# Editing a nanobody against an SMI1/KNR4 family protein

Our target is an SMI1/KNR4 family protein from Myxococcota.

Target sequence: MPFPVDPKYIEKAESALGRRLPRAYRNQLIRTNGGAVQLDEDSVWWLYPIFDDSTTKRLRRTCNDILRETEEARAWPDFPSDVLAIAHDGSGNYLVLTPGDDPSSFADAVFMWDHEVGGLERIARSLDDLEWLPG

Starting nanobody, numbered sequentially along the chain: QVQLQESGGGLVQAGGSLRLSCAASGSIPNILLNDWDRQAPGKQRELVATILSSGRTIYADSVKGRFTISRDNAKNTVYLQMNSLKPEDTAVYYCNALVAGGRFEKDDYWGQGTQVTVSS

Predicted complex (target, then binder):
Amino acid sequence: MPFPVDPKYIEKAESALGRRLPRAYRNQLIRTNGGAVQLDEDSVWWLYPIFDDSTTKRLRRTCNDILRETEEARAWPDFPSDVLAIAHDGSGNYLVLTPGDDPSSFADAVFMWDHEVGGLERIARSLDDLEWLPG
Amino acid sequence: QVQLQESGGGLVQAGGSLRLSCAASGSIPNILLNDWDRQAPGKQRELVATILSSGRTIYADSVKGRFTISRDNAKNTVYLQMNSLKPEDTAVYYCNALVAGGRFEKDDYWGQGTQVTVSS
């Protein structure tokens, strides 16, 4: 079922990050704060939510938010310091957003970071290009 | 399976202080938050305090300024310092760890509770 978030919580996250989220991503978060995307038949990735402490239930559902999980990901020695982790595969790999040409924003493109290989592989031009799964 | 054990409860006069401890029987990976809840007889369980993995804390309005949650990661222990206690704080206090699971799931670990009784 839908798990919407008040846009003010997205704004709080953007303020803490110092960068705006891509429009496609923001629109998805407003409708479903979390969820999953499918990259291919065998590749499902779980999206981190935006932190929302408006109720105890929402706090407990969103405490694994994009800020917390990005900081956790930075414990990996080769994880880039300026990317945002937005999803994970449960095996130490992440989908990330990178800074845009505009320093106040993240770019639309979605990259994968693999802890065994390092480096970034572009997997989509935008979150709109990914197949969202019901939550 | 890791267990949580509360200690430090007891009988105290109004205005007094107690410090509750919540010790884990082993290391718990991927803790997202720890809570203290309480339940008085005939009432629903209510959240008292939360400490997030970041260290950020959140308190119920009824305890703000009087209670402090803290965590010692090296000892796998969470604390609740309770000052300026009132008879209304009388309850069984439960600690919790919320742990990241797979997909969307999170797992709760709860203690068995410790009684706090505040006499007037």

Every structure and binding outcome you will see is a computed prediction, and none has been measured.

## 1. Positions 33, 98 and 103

We begin with L to R at position 33, L to G at position 98 and R to N at position 103, and predicted binding drops sharply. In the starting design, these residues rest against the target's C63, R60 and W46, respectively. The variant cannot be placed on the target with confidence, so we have no new contacts to read and cannot single out an edit.

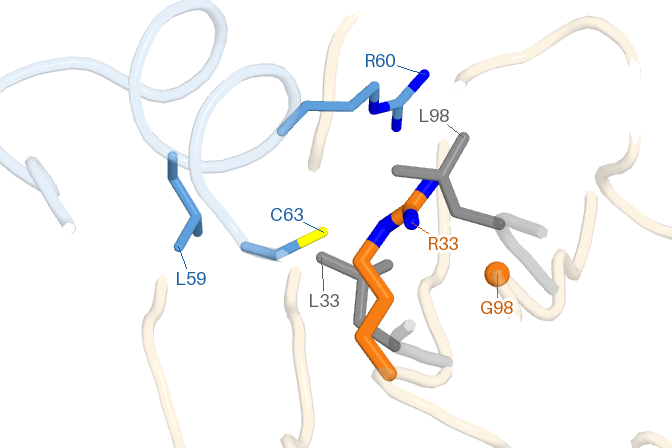
L to R at position 33 and L to G at position 98 near the target's L59, R60 and C63, with old side chains gray, new ones orange and target residues blue. Only one of the repeated predictions is pictured each time, with dashes for its possible hydrogen bonds; only those that persist from model to model count as bonds in the text.

## 2. Positions 32, 53 and 103

With L to Y at position 32, S to L at position 53 and R to Y at position 103, we get a far worse predicted binder than the start. Y32 keeps the leucine's contacts and adds a hydrogen bond to the target's E69. But L53 has no hydroxyl to continue the serine's hydrogen bond to the target's R68, and Y103 trades the target's W46 for G90. Those losses may outweigh the new bond.

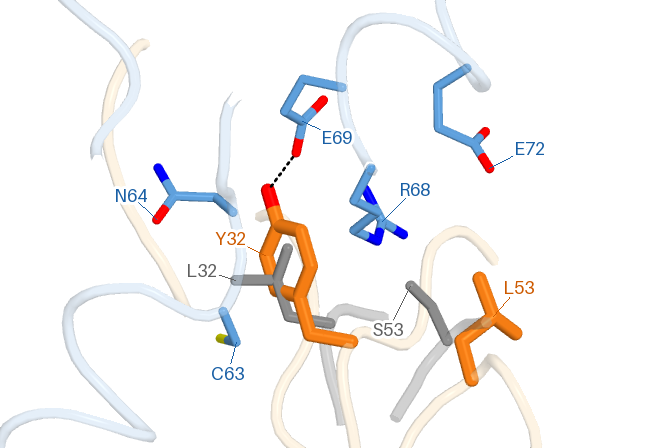
L to Y at position 32 and S to L at position 53, with the target's C63, N64, R68, E69 and E72.

## 3. Position 104

Now take F to N at position 104: modelled binding improves. The phenylalanine, in CDR3, lies against the target's G35 and W46. The asparagine instead hydrogen-bonds to the target's N64, H88 and L47 backbone. An amide can both donate and accept hydrogen bonds, which seems to suit this spot better than a nonpolar ring. This becomes the best design so far.

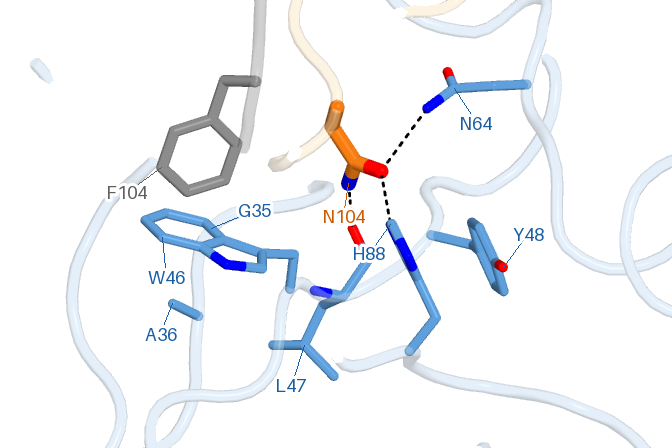
F to N at position 104, among target residues including G35, W46, L47, N64 and H88.

## 4. Positions 31, 53 and 103

With I to F at position 31, S to N at position 53 and R to S at position 103, the variant is expected to rank far below the best design so far. S103 still reaches the target's W46. However, the target's R68 loses its hydrogen bonds to both the binder's backbone at 31 and its serine at 53, and the replacements only graze it. Loosening that hold is a plausible cause.

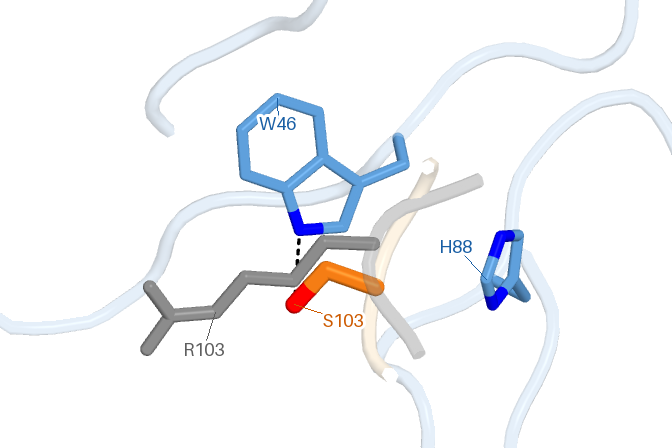
R to S at position 103, beside the target's W46 and H88.

## 5. Position 58

Predicted affinity after I to V at position 58 turns out essentially unchanged. The isoleucine, in CDR2, leans on the target's L59, while the shorter valine hardly reaches it. That contact apparently contributes little, and we stay with isoleucine for now.

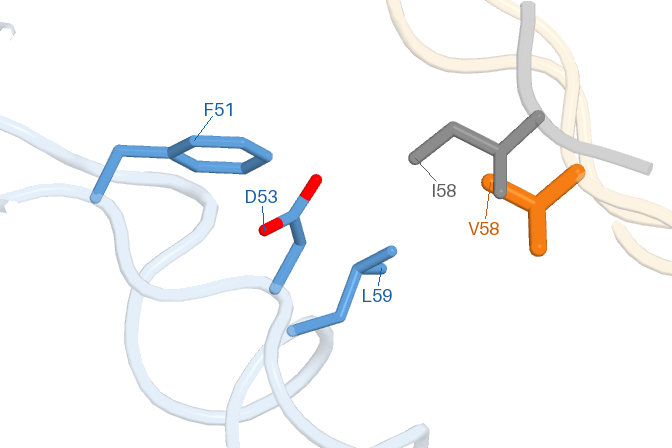
I to V at position 58, near the target's F51, D53 and L59.

## 6. Positions 56, 102 and 107

The variant with R to Y at position 56, G to P at position 102 and D to F at position 107 is predicted to bind better. In CDR2, Y56 keeps the arginine's contact with the target's F51 and replaces a salt bridge to D53 with a hydrogen bond. A tyrosine offers a ring to one neighbour and a hydroxyl to the other.

In CDR3, P102 brushes the target's W46, H88, D89 and G90, where glycine has no lasting contact. Position 107 stays off the target, and the binder's K106 lets go of the target's R60. We cannot divide the credit, and all three edits go forward.

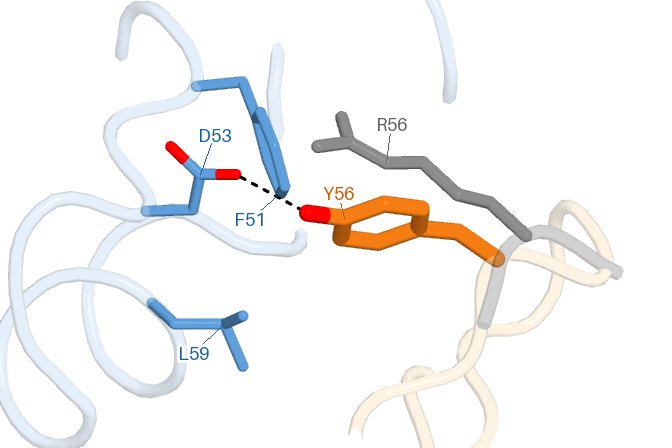
R to Y at position 56, with the target's F51, D53 and L59.

## 7. Positions 29, 56 and 104

Next come P to S at position 29, Y to R at position 56 and N to G at position 104, and binding falls steeply in the model. Neither residue at 29 engages the target. R56 recovers the salt bridge to the target's D53 but loses F51, and the binder's K106 returns to the target's R60. Glycine has no side chain, and the hydrogen bonds at 104 vanish. Since asparagine helps as a lone edit, its removal probably explains part of the fall.

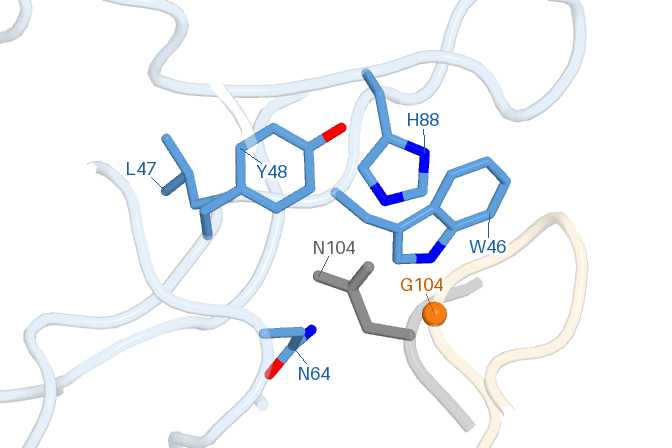
N to G at position 104, with the target's W46, L47, Y48, N64 and H88.

## 8. Position 105

The variant with E to D at position 105 is, by prediction, about as good a binder as the best design so far. Neither side chain holds a contact with the target, and the charge is the same, so the interface has little to notice. We keep the glutamate.

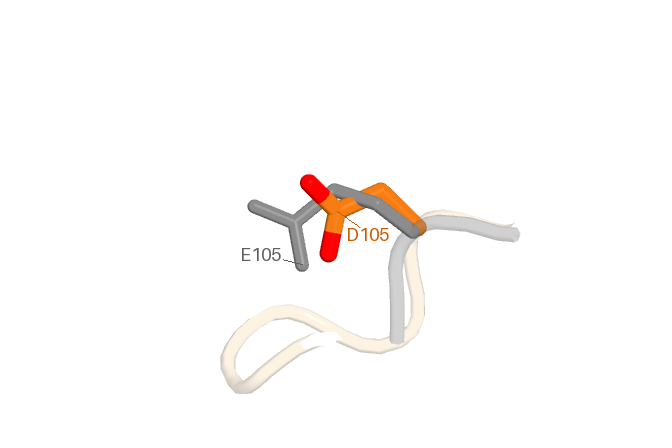
E to D at position 105, with no target residue close enough to draw.

## 9. Position 52

Change L to F at position 52, and modelled binding deteriorates. In the best design so far, this CDR2 leucine touches the target's F51 and L59. Phenylalanine keeps L59 and reaches C63 but gives up F51, while the binder's I58 loses the target's L59. Both side chains are hydrophobic, so the trouble is probably the shape of the larger, flat ring. Leucine stays.

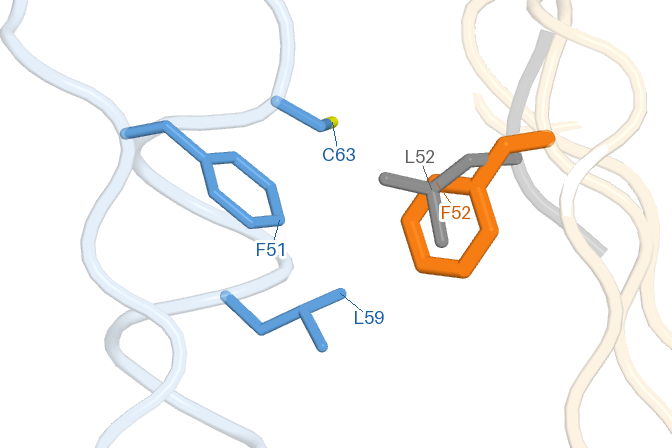
L to F at position 52, with the target's F51, L59 and C63.

## 10. Position 98

With L to Y at position 98, the variant is predicted to rank alongside the best design so far. Like leucine, the tyrosine lies against the target's R60, and it adds a hydrogen bond to that residue's backbone and a contact with C63. Elsewhere, the binder's I58 loses the target's L59, and N104 loses its bond to the target's N64. Gains and losses may cancel, and we keep leucine.

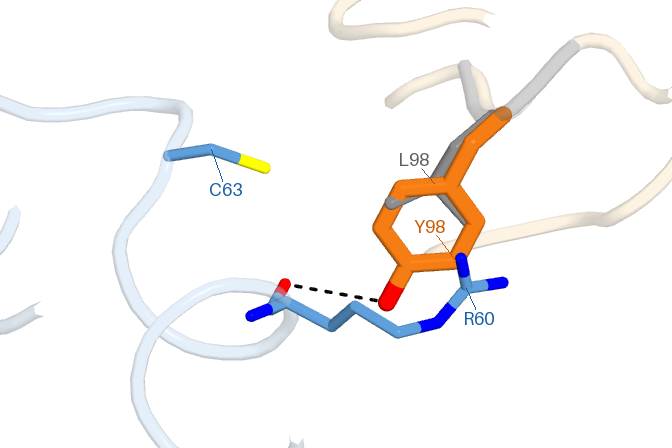
L to Y at position 98, beside the target's R60 and C63.

## 11. Positions 52, 102 and 104

Computed affinity after L to Q at position 52, P to G at position 102 and N to Y at position 104 comes out much lower. Polar Q52 keeps the target's F51 but loses L59, and G102 falls out of contact. Y104 rests on the target's W46, as the original phenylalanine does, without the asparagine's hydrogen bonds. The binder gains contacts from T50 to the target's L59 and from R103 to H88, but these apparently do not compensate.

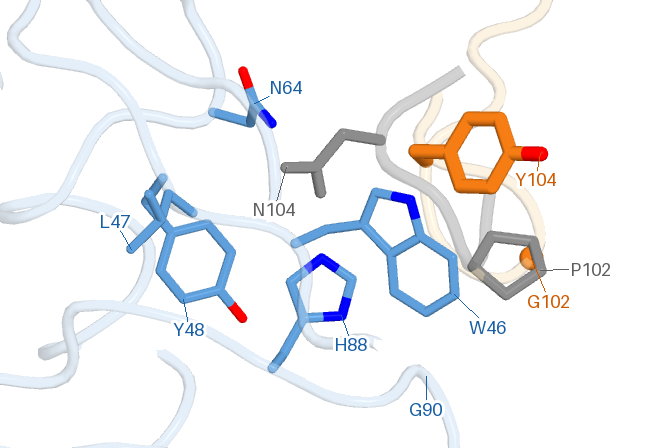
N to Y at position 104 and P to G at position 102, near the target's W46, L47, N64, H88 and G90.

## 12. Positions 29, 54 and 58

The variant with P to S at position 29, S to T at position 54 and I to V at position 58 is predicted to bind the target more tightly. S29 remains off the target, and V58 only skims the target's L59. T54, a methyl group larger than serine, now meets the target's R68. Nearby, the binder's L52 gains the target's C63, and Y56 settles against D53 and L59, although K106 loses some contact with N64.

Valine alone makes little difference in variant 5, so a snugger CDR2 involving T54 is a reasonable guess, though untested in isolation. We carry all three edits forward.

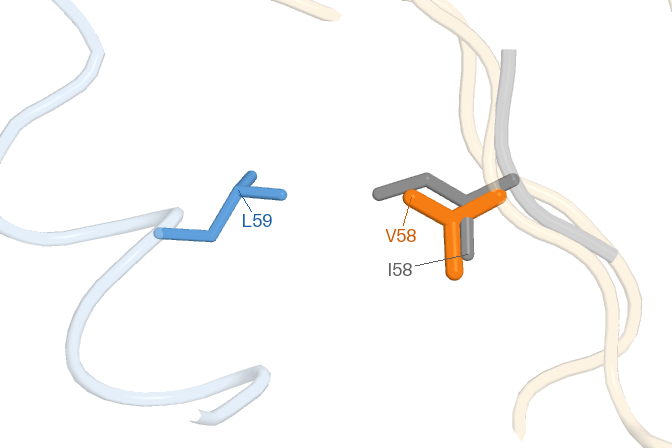
I to V at position 58, beside the target's L59.

## 13. Position 102

We try P to S at position 102, and binding holds steady in the model. Proline now sits against the target's G90, whereas serine lightly brushes W46, H88 and G90. Neither the proline's rigidity nor its contact appears essential, but it stays in the design.

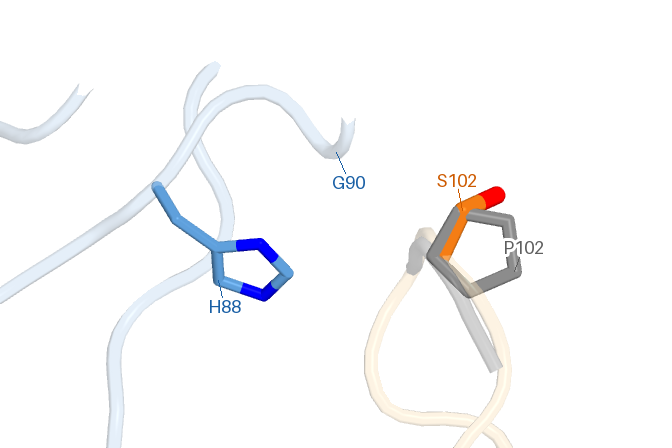
P to S at position 102, near the target's H88 and G90.

## 14. Positions 33, 56 and 98

With L to N at position 33, Y to S at position 56 and L to R at position 98, we have a far worse predicted binder than the best design so far. Where leucine covers the target's R60 and C63, N33 just grazes C63. S56 loses all the tyrosine's contacts, and the binder's L52 comes away from the target's L59 and C63.

R98 also brings a positive charge close to the target's R60, whose salt bridge to the binder's D108 breaks. Lost packing and repulsion could both matter, despite gains that include a salt bridge from the binder's D37 to R60.

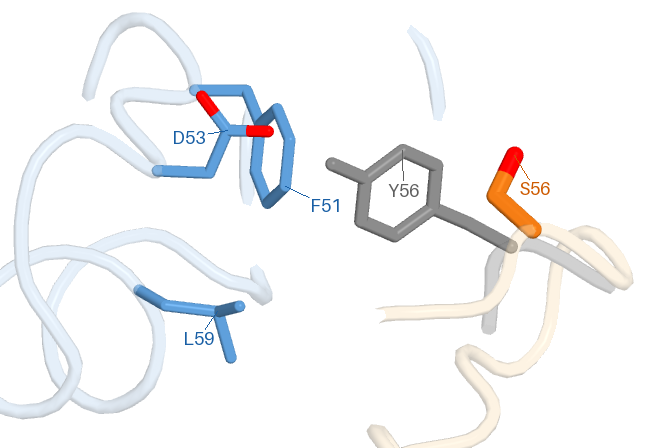
Y to S at position 56, with the target's F51, D53 and L59.

## 15. Positions 33, 96 and 104

Make L to Q at position 33, N to R at position 96 and N to D at position 104, and computed binding deteriorates greatly. Q33 only skims the target's L59, R60 and C63, and R96 again puts a like charge beside R60. D104 is shaped like asparagine but is charged and lacks its donor group; it touches the target's W46 and loses the bonds to L47 and H88. Contacts shift at the binder's R103 and K106, and I31 loses its bond to the target's R68. Any of these could contribute.

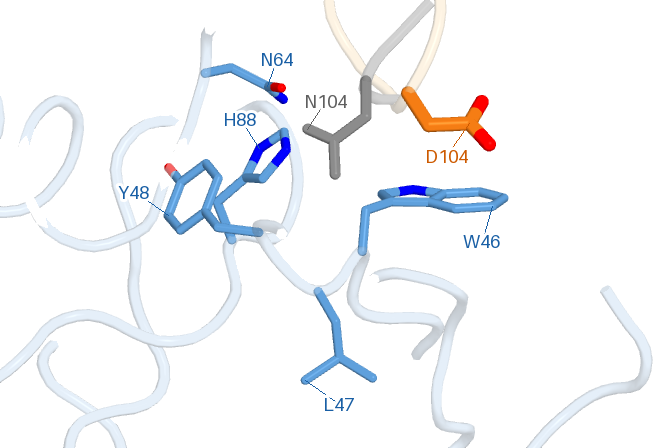
N to D at position 104, with the target's W46, L47, Y48, N64 and H88.

## What this target wants

The overall best is variant 12, which combines its own edits with those of variants 3 and 6. It has a confidently modelled interface and is predicted to bind far better than the start.

Final sequence: QVQLQESGGGLVQAGGSLRLSCAASGSISNILLNDWDRQAPGKQRELVATILSTGYTVYADSVKGRFTISRDNAKNTVYLQMNSLKPEDTAVYYCNALVAGPRNEKFDYWGQGTQVTVSS

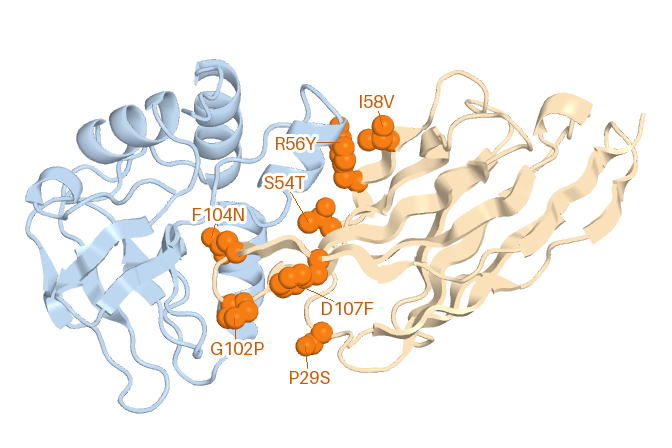
The final complex, with the target pale blue, the binder pale orange and side chains that differ from the start as orange spheres.

So what do the predictions favor? The clearest evidence, from single edits, is for asparagine at binder position 104, bonding to the target's H88 and L47 backbone, and for leucine over phenylalanine at 52, against the target's F51, L59 and C63.

The rest leans on combined edits and modelled contacts. Tyrosine at 56 suits the target's F51, D53 and L59. The target's R60 is met by the binder's acidic D35 and D108 and hydrophobic L33 and L98, with tyrosine tolerated at 98. The target's R68 takes hydrogen bonds from the binder's S53 and I31 backbone, with L32 and T54 alongside. In CDR3, R103 lies against the target's W46, and K106 bonds to R61 and N64. Positions 58, 102 and 105 accept the modest edits tried.

The predictions argue against positive charge beside the target's R60, polar residues at binder position 33, and replacing S53, R103 or N104, though each of those edits is seen only in combination with others.